# Side-chain substitutions in a nanobody designed against a nickel transport protein

The target is a nickel transport protein from Ferrimonas.

Target sequence: MITLKRFTVLASLALFSASALAHFPIMECWQSNDKVQCQAGWTDGGPAQNYPVTLYDYDDNQLAEQMTDAKSMVQFDKPDSDYYLLYDPSHETTIEVDGADVMLR

Starting nanobody (VHH), numbered sequentially along the chain: QVQLQESGGGLVQAGGSLRLSCAASGSISLIYYSGWYRQAPGKQRELVAAIYLAGFTSYANSVKGRFTISRDNAANTVYLQMNSLKPEDTAVYYCNVDDMDDSGEGEDYWGQGTQVTVSS

Predicted complex (target, then binder):
């Protein structure tokens, strides 16, 4: 009996060897005075240019949205309320940064 | 107000190595981008490697696997380790540093350049 199992095994191994670079969104944010700045990118390198980053309050109201610039930076006026930032460039993996975790400069 | 001092360029034979350094001094607040660019005669300046505040890196395809960018945040210094150098790596190399001041305004600084010459 000739089996087809050998073709299935070869296909599985090739997938992992061909695409080894991790490609996840990343973002860090910090606060200076009355501003919040974020820098967004990818774990496999490369800046996240011209991608939306969205500012929300804790009631999930969108307060602002800005596009990352050529150095992958966005800036917001810091809201008076509790807030979080959302970066979801692929709709597969979402980065959420809580305002409480934003580092003071 | 930030001054950049580049060092480590020079003449090297193909297959050799050099390490470029770019030390930032002056009124530094928060460096959020450091990069190395190069410009060969008659060509446009191109990005070689960059390192971001979060630590992720970017490389030109022509240097991947041969060049490594790294930084020493305590010394405000960015490095480019260049291995397996080829004649086509011959260029003036420029350091670029973006610093975010206390008001949240980004400032873009460039070094004067350092010559790298790779002989065949």
């Amino acid at each position: 009996m000739i089996t087809l199992k050998r073709f299935t095994v070869l296909a599985s191994l090739a997938l992992f060897s061909a695409s080894a670079l991790a490609h996840f969104p990343i973002m860090e944010c910090w606060q200076s005075n009355d501003k919040v700045q974020c820098q967004a990118g990818w774990t496999d390198g490369g800046p996240a240019q011209n991608y939306p980053v969205t500012l929300y309050d804790y009631d999930d109201n969108q307060l602002a949205e800005q596009m990352t610039d050529a150095k992958s930076m966005v800036q917001f006026d810091k809201p008076d309320s509790d807030y979080y930032l959302l970066y979801d460039p692929s709709h597969e993996t979402t980065i959420e940064v809580d305002g409480a975790d934003v580092m003071l400069r | 107000q930030v001054q950049l001092q580049e060092s480590g360029g020079g003449l090297v034979q193909a297959g050799g190595s050099l390490r470029l350094s770019c030390a930032a001094s002056g009124s530094i607040s928060l460096i959020y981008y450091s990069g190395w660019y190069r410009q060969a005669p008659g060509k446009q300046r191109e990005l070689v490697a960059a390192i971001y505040l979060a630590g992720f890196t970017s490389y030109a395809n022509s240097v991947k696997g041969r060049f490594t960018i790294s930084r020493d945040n305590a010394a405000n210094t960015v490095y480019l380790q260049m291995n397996s150098l080829k004649p086509e790596d011959t260029a003036v190399y420029y350091c670029n540093v973006d610093d975010m001041d206390d008001s949240g305004e980004g400032e873009d600084y460039w070094g004067q350049g350092t010559q790298v010459t790779v002989s065949s």

All structures and changes in binding described here are computed predictions, not experimental observations.

## Round 1: Asp98Gly/Met100Val

In the binder's CDR3, Asp98 forms a salt bridge with target Lys71. Met100 rests against target Gln37 and Met73 and makes a backbone hydrogen bond to target Arg105.

The variant ranks lower than the starting design, which remains the baseline. It has no reliably predicted placement. Glycine cannot form the salt bridge, a likely cost, though valine may contribute too.

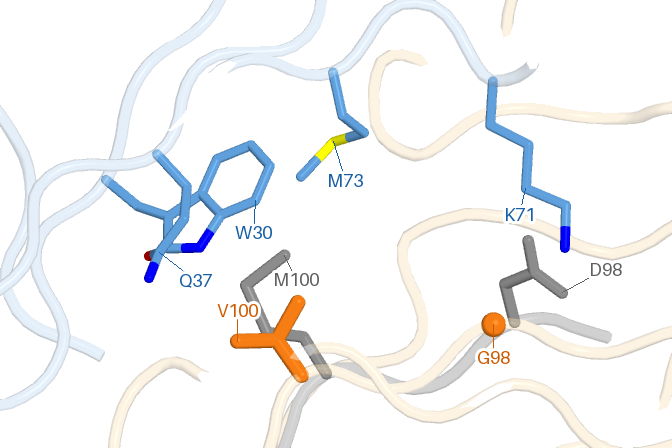
Asp98Gly/Met100Val near target Trp30, Gln37, Lys71 and Met73, with old side chains in gray, new ones in orange and target residues in blue. In every panel, a dashed line is a polar contact in that particular model; the description keeps to bonds found in a majority of the models.

## Round 2: Tyr52Arg/Asp108Leu

Binder Tyr52, in CDR2, lies against target Gln39 and Pro47, while Asp108 in CDR3 only grazes target Lys71.

The calculation disfavors the pair and leaves the complex uncertain. Adding a positive charge and removing a negative one may both be unhelpful near the target's lysine.

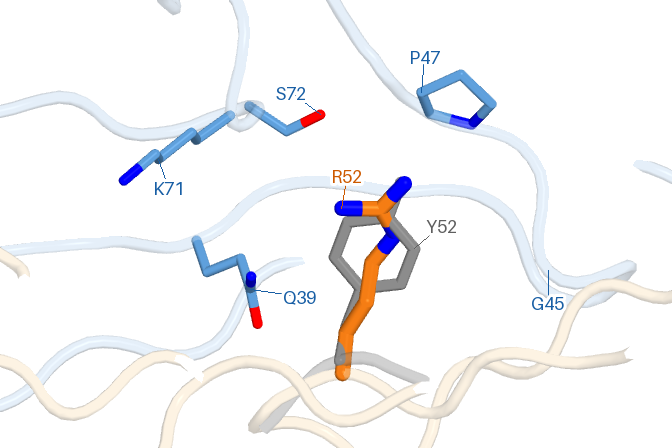
Tyr52Arg with target Gln39, Pro47 and Lys71.

## Round 3: Tyr52Leu/Ala54Leu

Both substitutions fall in CDR2, where Tyr52 contacts target Gln39 and Pro47, and Ala54 touches target Glu28.

This design ranks higher and becomes the baseline. Leu52 meets target Gln39 and Lys71. Leu54 keeps the Glu28 contact and adds packing and a backbone hydrogen bond with Gln39. Elsewhere, several hydrogen bonds change, and binder Glu105 gains a salt bridge to target Lys35. A closer fit around Gln39 may explain the gain, but neither leucine can be credited alone.

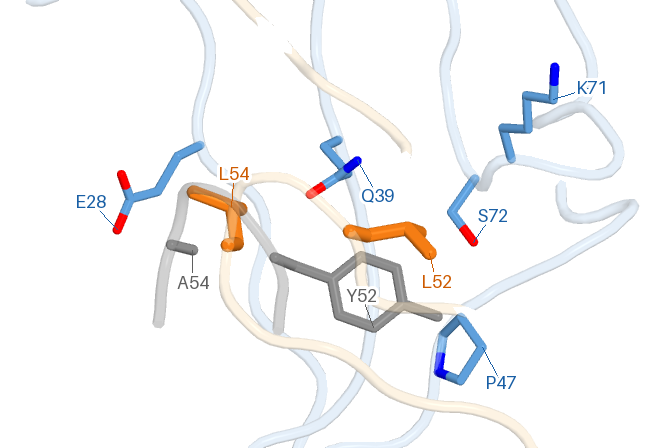
Tyr52Leu/Ala54Leu among target Glu28, Gln39, Pro47 and Lys71.

## Round 4: Leu54Pro

Binder Leu54 sits against target Glu28 and Gln39, with a backbone hydrogen bond to the latter.

Proline is favored by the calculation and is carried forward. It touches the same residues but, having no backbone NH, gives up the hydrogen bond. Binder Phe56 shifts from target Gly45 toward Met27 and Glu28, and binder Thr57 regains a main-chain hydrogen bond with target Gly46 that was lost in round 3. Proline's ring restricts the backbone and may hold CDR2 in a shape that seats Phe56 against the target strand.

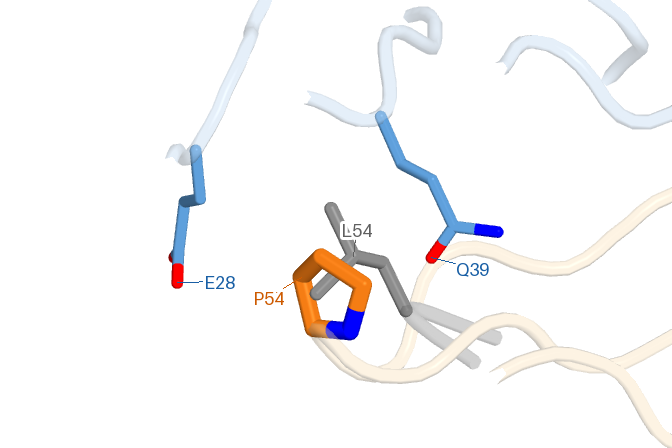
Leu54Pro beside target Glu28 and Gln39.

## Round 5: Tyr32Phe/Pro54Leu

Tyr32, in CDR1, touches target Met73 and makes a backbone hydrogen bond to target Gln39. Binder Pro54 contacts target Glu28 and Gln39.

The variant ranks far below the baseline. Phe32 preserves the tyrosine's contacts, and Leu54 recovers its hydrogen bond and reaches target Trp30. However, binder Phe56 leaves target Met27 and Glu28 for the Gly45 to Pro47 loop, and binder Thr57 loses its main-chain bond. Undoing the CDR2 arrangement probably hurts, although the missing hydroxyl could also matter.

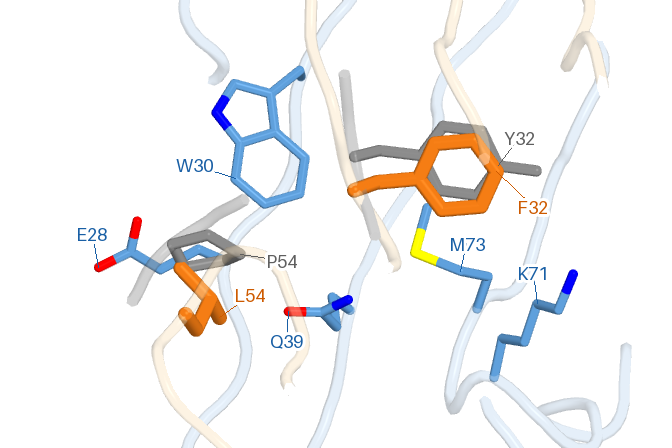
Tyr32Phe/Pro54Leu with target Glu28, Trp30, Gln39 and Met73.

## Round 6: Leu30Ile/Leu53Val

Binder Leu30 (CDR1) and Leu53 (CDR2) both lean on target Trp30. Leu30 also touches target Arg105, and Leu53 makes a backbone hydrogen bond to target Gln39.

The pair is strongly disfavored, with no dependable structure to inspect. Both replacements branch close to the backbone and may fit the tryptophan ring less well than leucine.

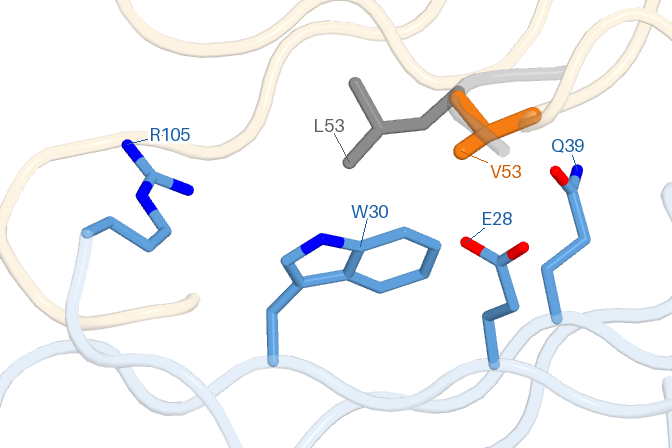
Leu53Val near target Glu28, Trp30 and Gln39.

## Round 7: Ser58Asp

Ser58, in CDR2, lies against Gly46 and Pro47 in a target loop.

Aspartate ranks worse than serine. It touches the same residues, so the contacts do not explain the drop. One possibility is that the carboxylate loses some hydration without finding a positive partner.

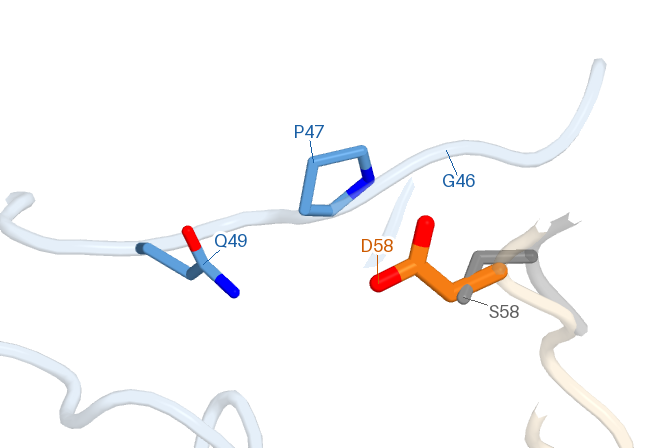
Ser58Asp beside target Gly46, Pro47 and Gln49.

## Round 8: Asp108Gln

In the current baseline, CDR3 residue Asp108 forms a salt bridge with target Lys71.

The substitution ranks much lower, and the binder's placement becomes uncertain. Glutamine can form hydrogen bonds but is neutral and longer, so this single change suggests that the charge pairing with Lys71 matters.

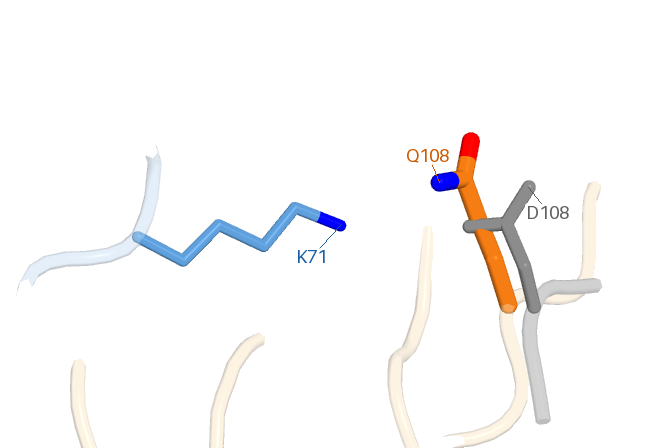
Asp108Gln with target Lys71.

## Round 9: Tyr33Phe/Leu53Gly

Tyr33, in CDR1, rests against target Lys71. Binder Leu53 contacts target Trp30 and bonds through its backbone to target Gln39.

The calculation heavily disfavors this variant and gives no trustworthy geometry. Glycine removes the side chain that meets Trp30 and loosens the loop, a plausible cause that cannot be separated from the loss of the tyrosine hydroxyl.

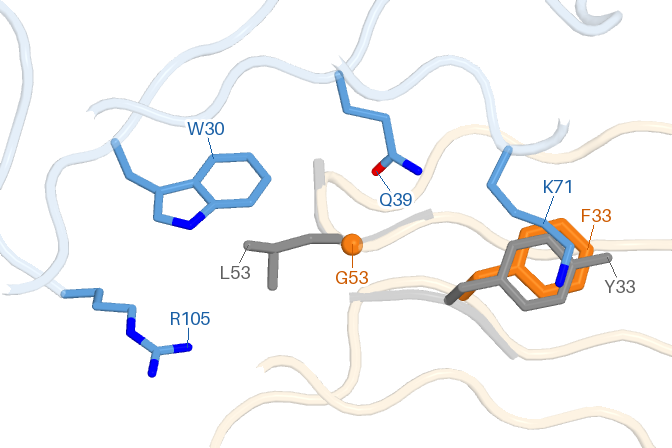
Tyr33Phe/Leu53Gly among target Trp30, Gln39 and Lys71.

## Round 10: Tyr32Asn/Leu53Gln

Binder Tyr32 and Leu53 each make a backbone hydrogen bond to target Gln39, and they touch target Met73 and Trp30, respectively.

The design ranks far worse, and its contacts cannot be assigned reliably. Polar amides are probably poor substitutes for a ring and an aliphatic chain against these largely nonpolar partners.

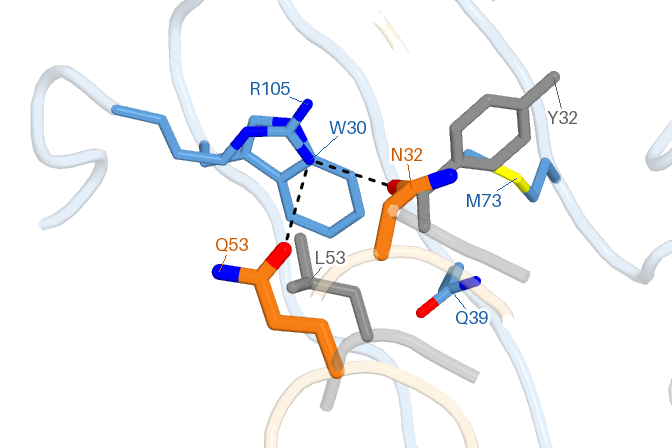
Tyr32Asn/Leu53Gln with target Trp30, Gln39 and Met73.

## Round 11: Thr57His/Asp102Leu

Thr57 in CDR2 shares a main-chain hydrogen bond with target Gly46. Asp102 in CDR3 makes a backbone hydrogen bond to target Asn33.

Together the substitutions rank much lower, with no clear binding arrangement. Backbone bonds could in principle survive both changes, so the cause is unclear. The larger side chains may disturb the loops that position those bonds.

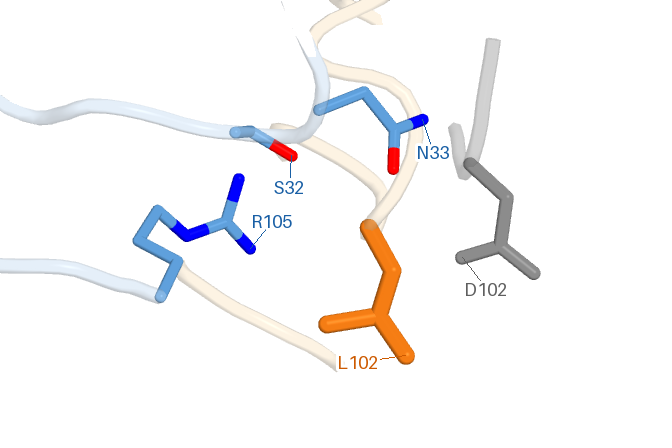
Asp102Leu near target Ser32, Asn33 and Arg105.

## Round 12: Leu30Tyr/Ser58Leu

Binder Leu30 touches target Trp30 and Arg105, while binder Ser58 sits by target Gly46 and Pro47.

This combination is strongly disfavored and cannot be placed with confidence. Each substitution adds bulk, so crowding at either site is a reasonable guess.

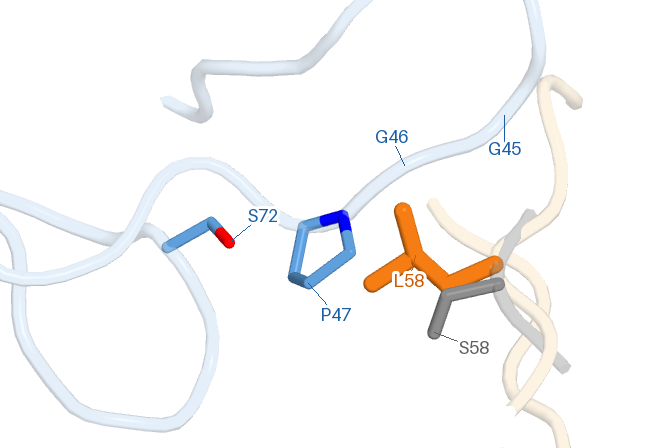
Ser58Leu beside target Gly45, Gly46 and Pro47.

## Round 13: Met100Leu/Ser103Asp

In the baseline's CDR3, Met100 contacts target Gln37, and Ser103 just brushes target Asn33.

The pair ranks better and forms the new baseline. Leu100 meets both Gln37 and Met73 of the target, whereas Asp103 makes only glancing contact with target Asn33 and Lys35. Binder Gly104 gains a backbone hydrogen bond to target Gln75, and binder Leu30 loses touch with target Arg105. Leucine may fit the strand surface more snugly, and aspartate may benefit from the nearby lysine, but their contributions are not isolated.

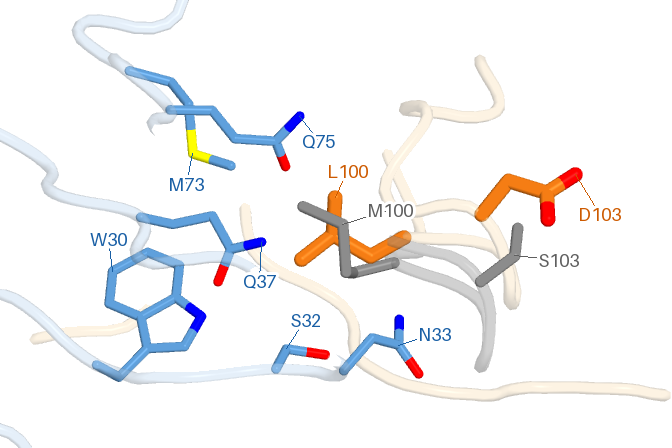
Met100Leu/Ser103Asp with target Asn33, Gln37, Met73 and Gln75.

## Round 14: Leu30Met/Ser58Asp

Binder Leu30 now rests on target Trp30, and binder Ser58 on target Gly46.

Against the new baseline, the variant ranks far lower. Met30 trades Trp30 for target Arg105, and Asp58 touches target Gly46 and Pro47. Binder Tyr32 also loses Trp30, and binder Phe56 loses target Met27 and Glu28. CDR3 gains hydrogen bonds and a salt bridge, but these apparently do not offset the lost aromatic packing. Round 7 suggests that the aspartate bears some of the cost.

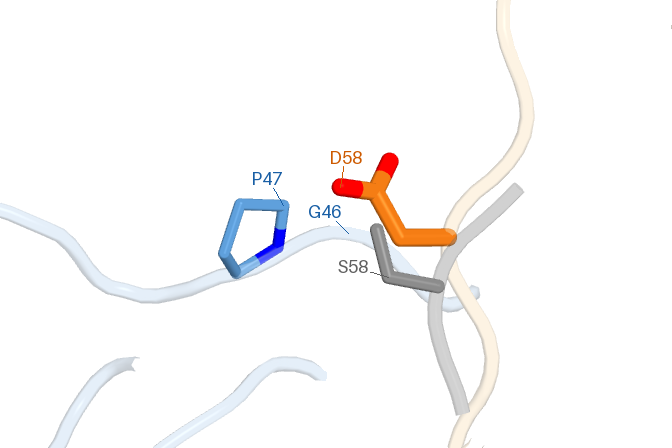
Ser58Asp next to target Gly46 and Pro47.

## Round 15: Leu52Ile

Leu52, in CDR2, lies against target Gln39.

The calculation strongly disfavors isoleucine and yields no reliable complex. The two side chains have the same size and similar hydrophobicity, which points to shape: a branch at the beta carbon may crowd neighbors or strain the loop.

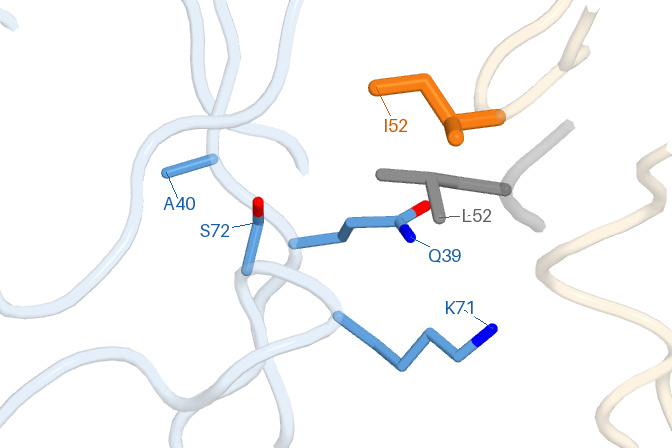
Leu52Ile among target Gln39, Ala40, Lys71 and Ser72.

## Round 16: Asp98Trp

Binder Asp98 pairs with target Lys71 through a salt bridge.

Tryptophan ranks much worse. It lies against target Lys71 and Met73, but the salt bridge is gone. Binder Tyr32, Pro54 and Ser58 also lose their respective contacts with target Met73, Gln39 and Gly46. The large ring seems to displace useful packing as well as removing a complementary charge.

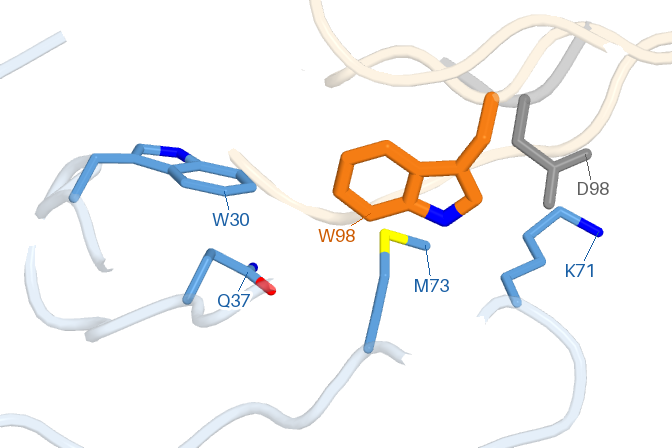
Asp98Trp with target Trp30, Gln37, Lys71 and Met73.

## Round 17: Leu30Phe/Tyr33Gln

Within CDR1, Leu30 touches target Trp30, and Tyr33 lies against target Lys71.

The design ranks far beneath the baseline, and its contacts are uncertain. Phenylalanine may be too bulky beside Trp30, or glutamine may lack the broad surface that tyrosine offers the lysine.

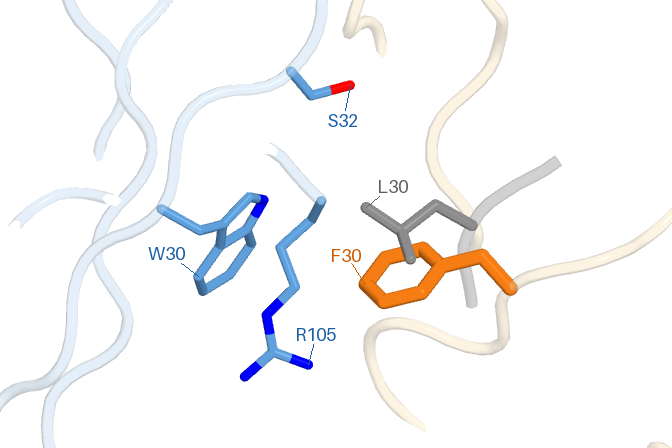
Leu30Phe, with the variant laid onto the earlier design's pose, near target Trp30, Ser32 and Arg105.

## Round 18: Leu30Met/Pro54Leu

Binder Leu30 contacts target Trp30, and binder Pro54 contacts target Glu28 and Gln39.

The variant ranks lower, so the baseline stands. Met30 touches target Trp30 and Arg105, while Leu54 adds Trp30 and a backbone hydrogen bond to Gln39. Yet binder Tyr32 loses Trp30, and binder Phe56 again moves off target Met27 and Glu28 toward Gly45 and Gly46. The resemblance to round 5 supports a role for proline in positioning Phe56, though Met30 may share the blame.

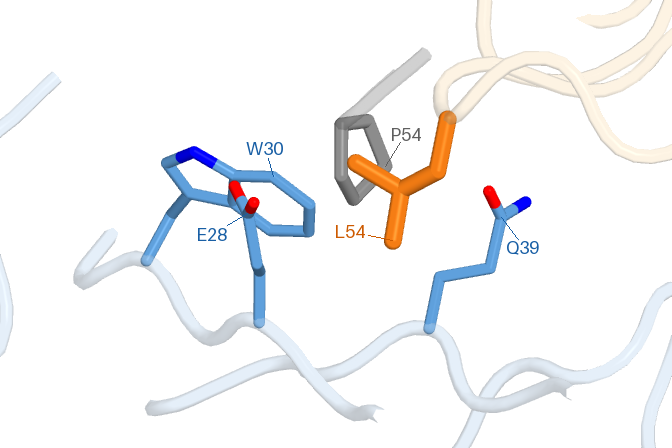
Pro54Leu beside target Glu28, Trp30 and Gln39.

## The resulting design

The best design comes from round 13 and carries Tyr52Leu/Ala54Pro/Met100Leu/Ser103Asp relative to the start. It ranks far higher than the starting nanobody, and its interface is predicted with moderate confidence.

Final sequence: QVQLQESGGGLVQAGGSLRLSCAASGSISLIYYSGWYRQAPGKQRELVAAILLPGFTSYANSVKGRFTISRDNAANTVYLQMNSLKPEDTAVYYCNVDDLDDDGEGEDYWGQGTQVTVSS

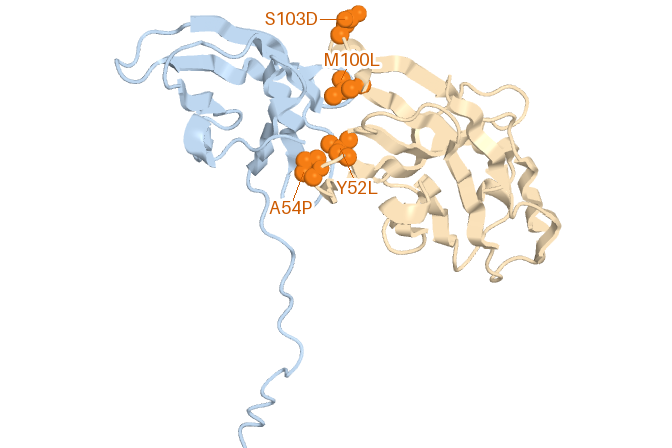
The whole final complex, with the target in pale blue, the binder in pale orange and side chains that differ from the start as orange spheres.

## What the predictions favor against this target

Around target Lys71, the predictions favor negative charge. Binder Asp98 and Asp108 form salt bridges with it, supported by a hydrogen bond from Asn96 and packing from Tyr33. Each neutral replacement tried alone at these aspartates is strongly disfavored.

Around target Trp30 and Met73, they favor closely fitting, mostly nonpolar side chains: leucine at binder positions 30, 53 and 100, and tyrosine at 32. The backbones of Tyr32 and Leu53 also bond to target Gln39. These positions change only in paired substitutions, so their individual preferences are less certain.

In CDR2, they favor leucine over isoleucine at 52, proline over leucine at 54, and small, neutral serine at 58. Binder Phe56 is never substituted, but in the highest-ranking designs it spreads across target Ile26 to Glu28 and Gln39 to Gly41.

The changes to avoid, by these predictions, are removing the acids near Lys71, putting charge at binder position 58, and exchanging the interface leucines for beta-branched, polar or aromatic residues. Added contacts are no guarantee of better predicted binding, since several variants gain hydrogen bonds yet rank lower as existing packing slips away.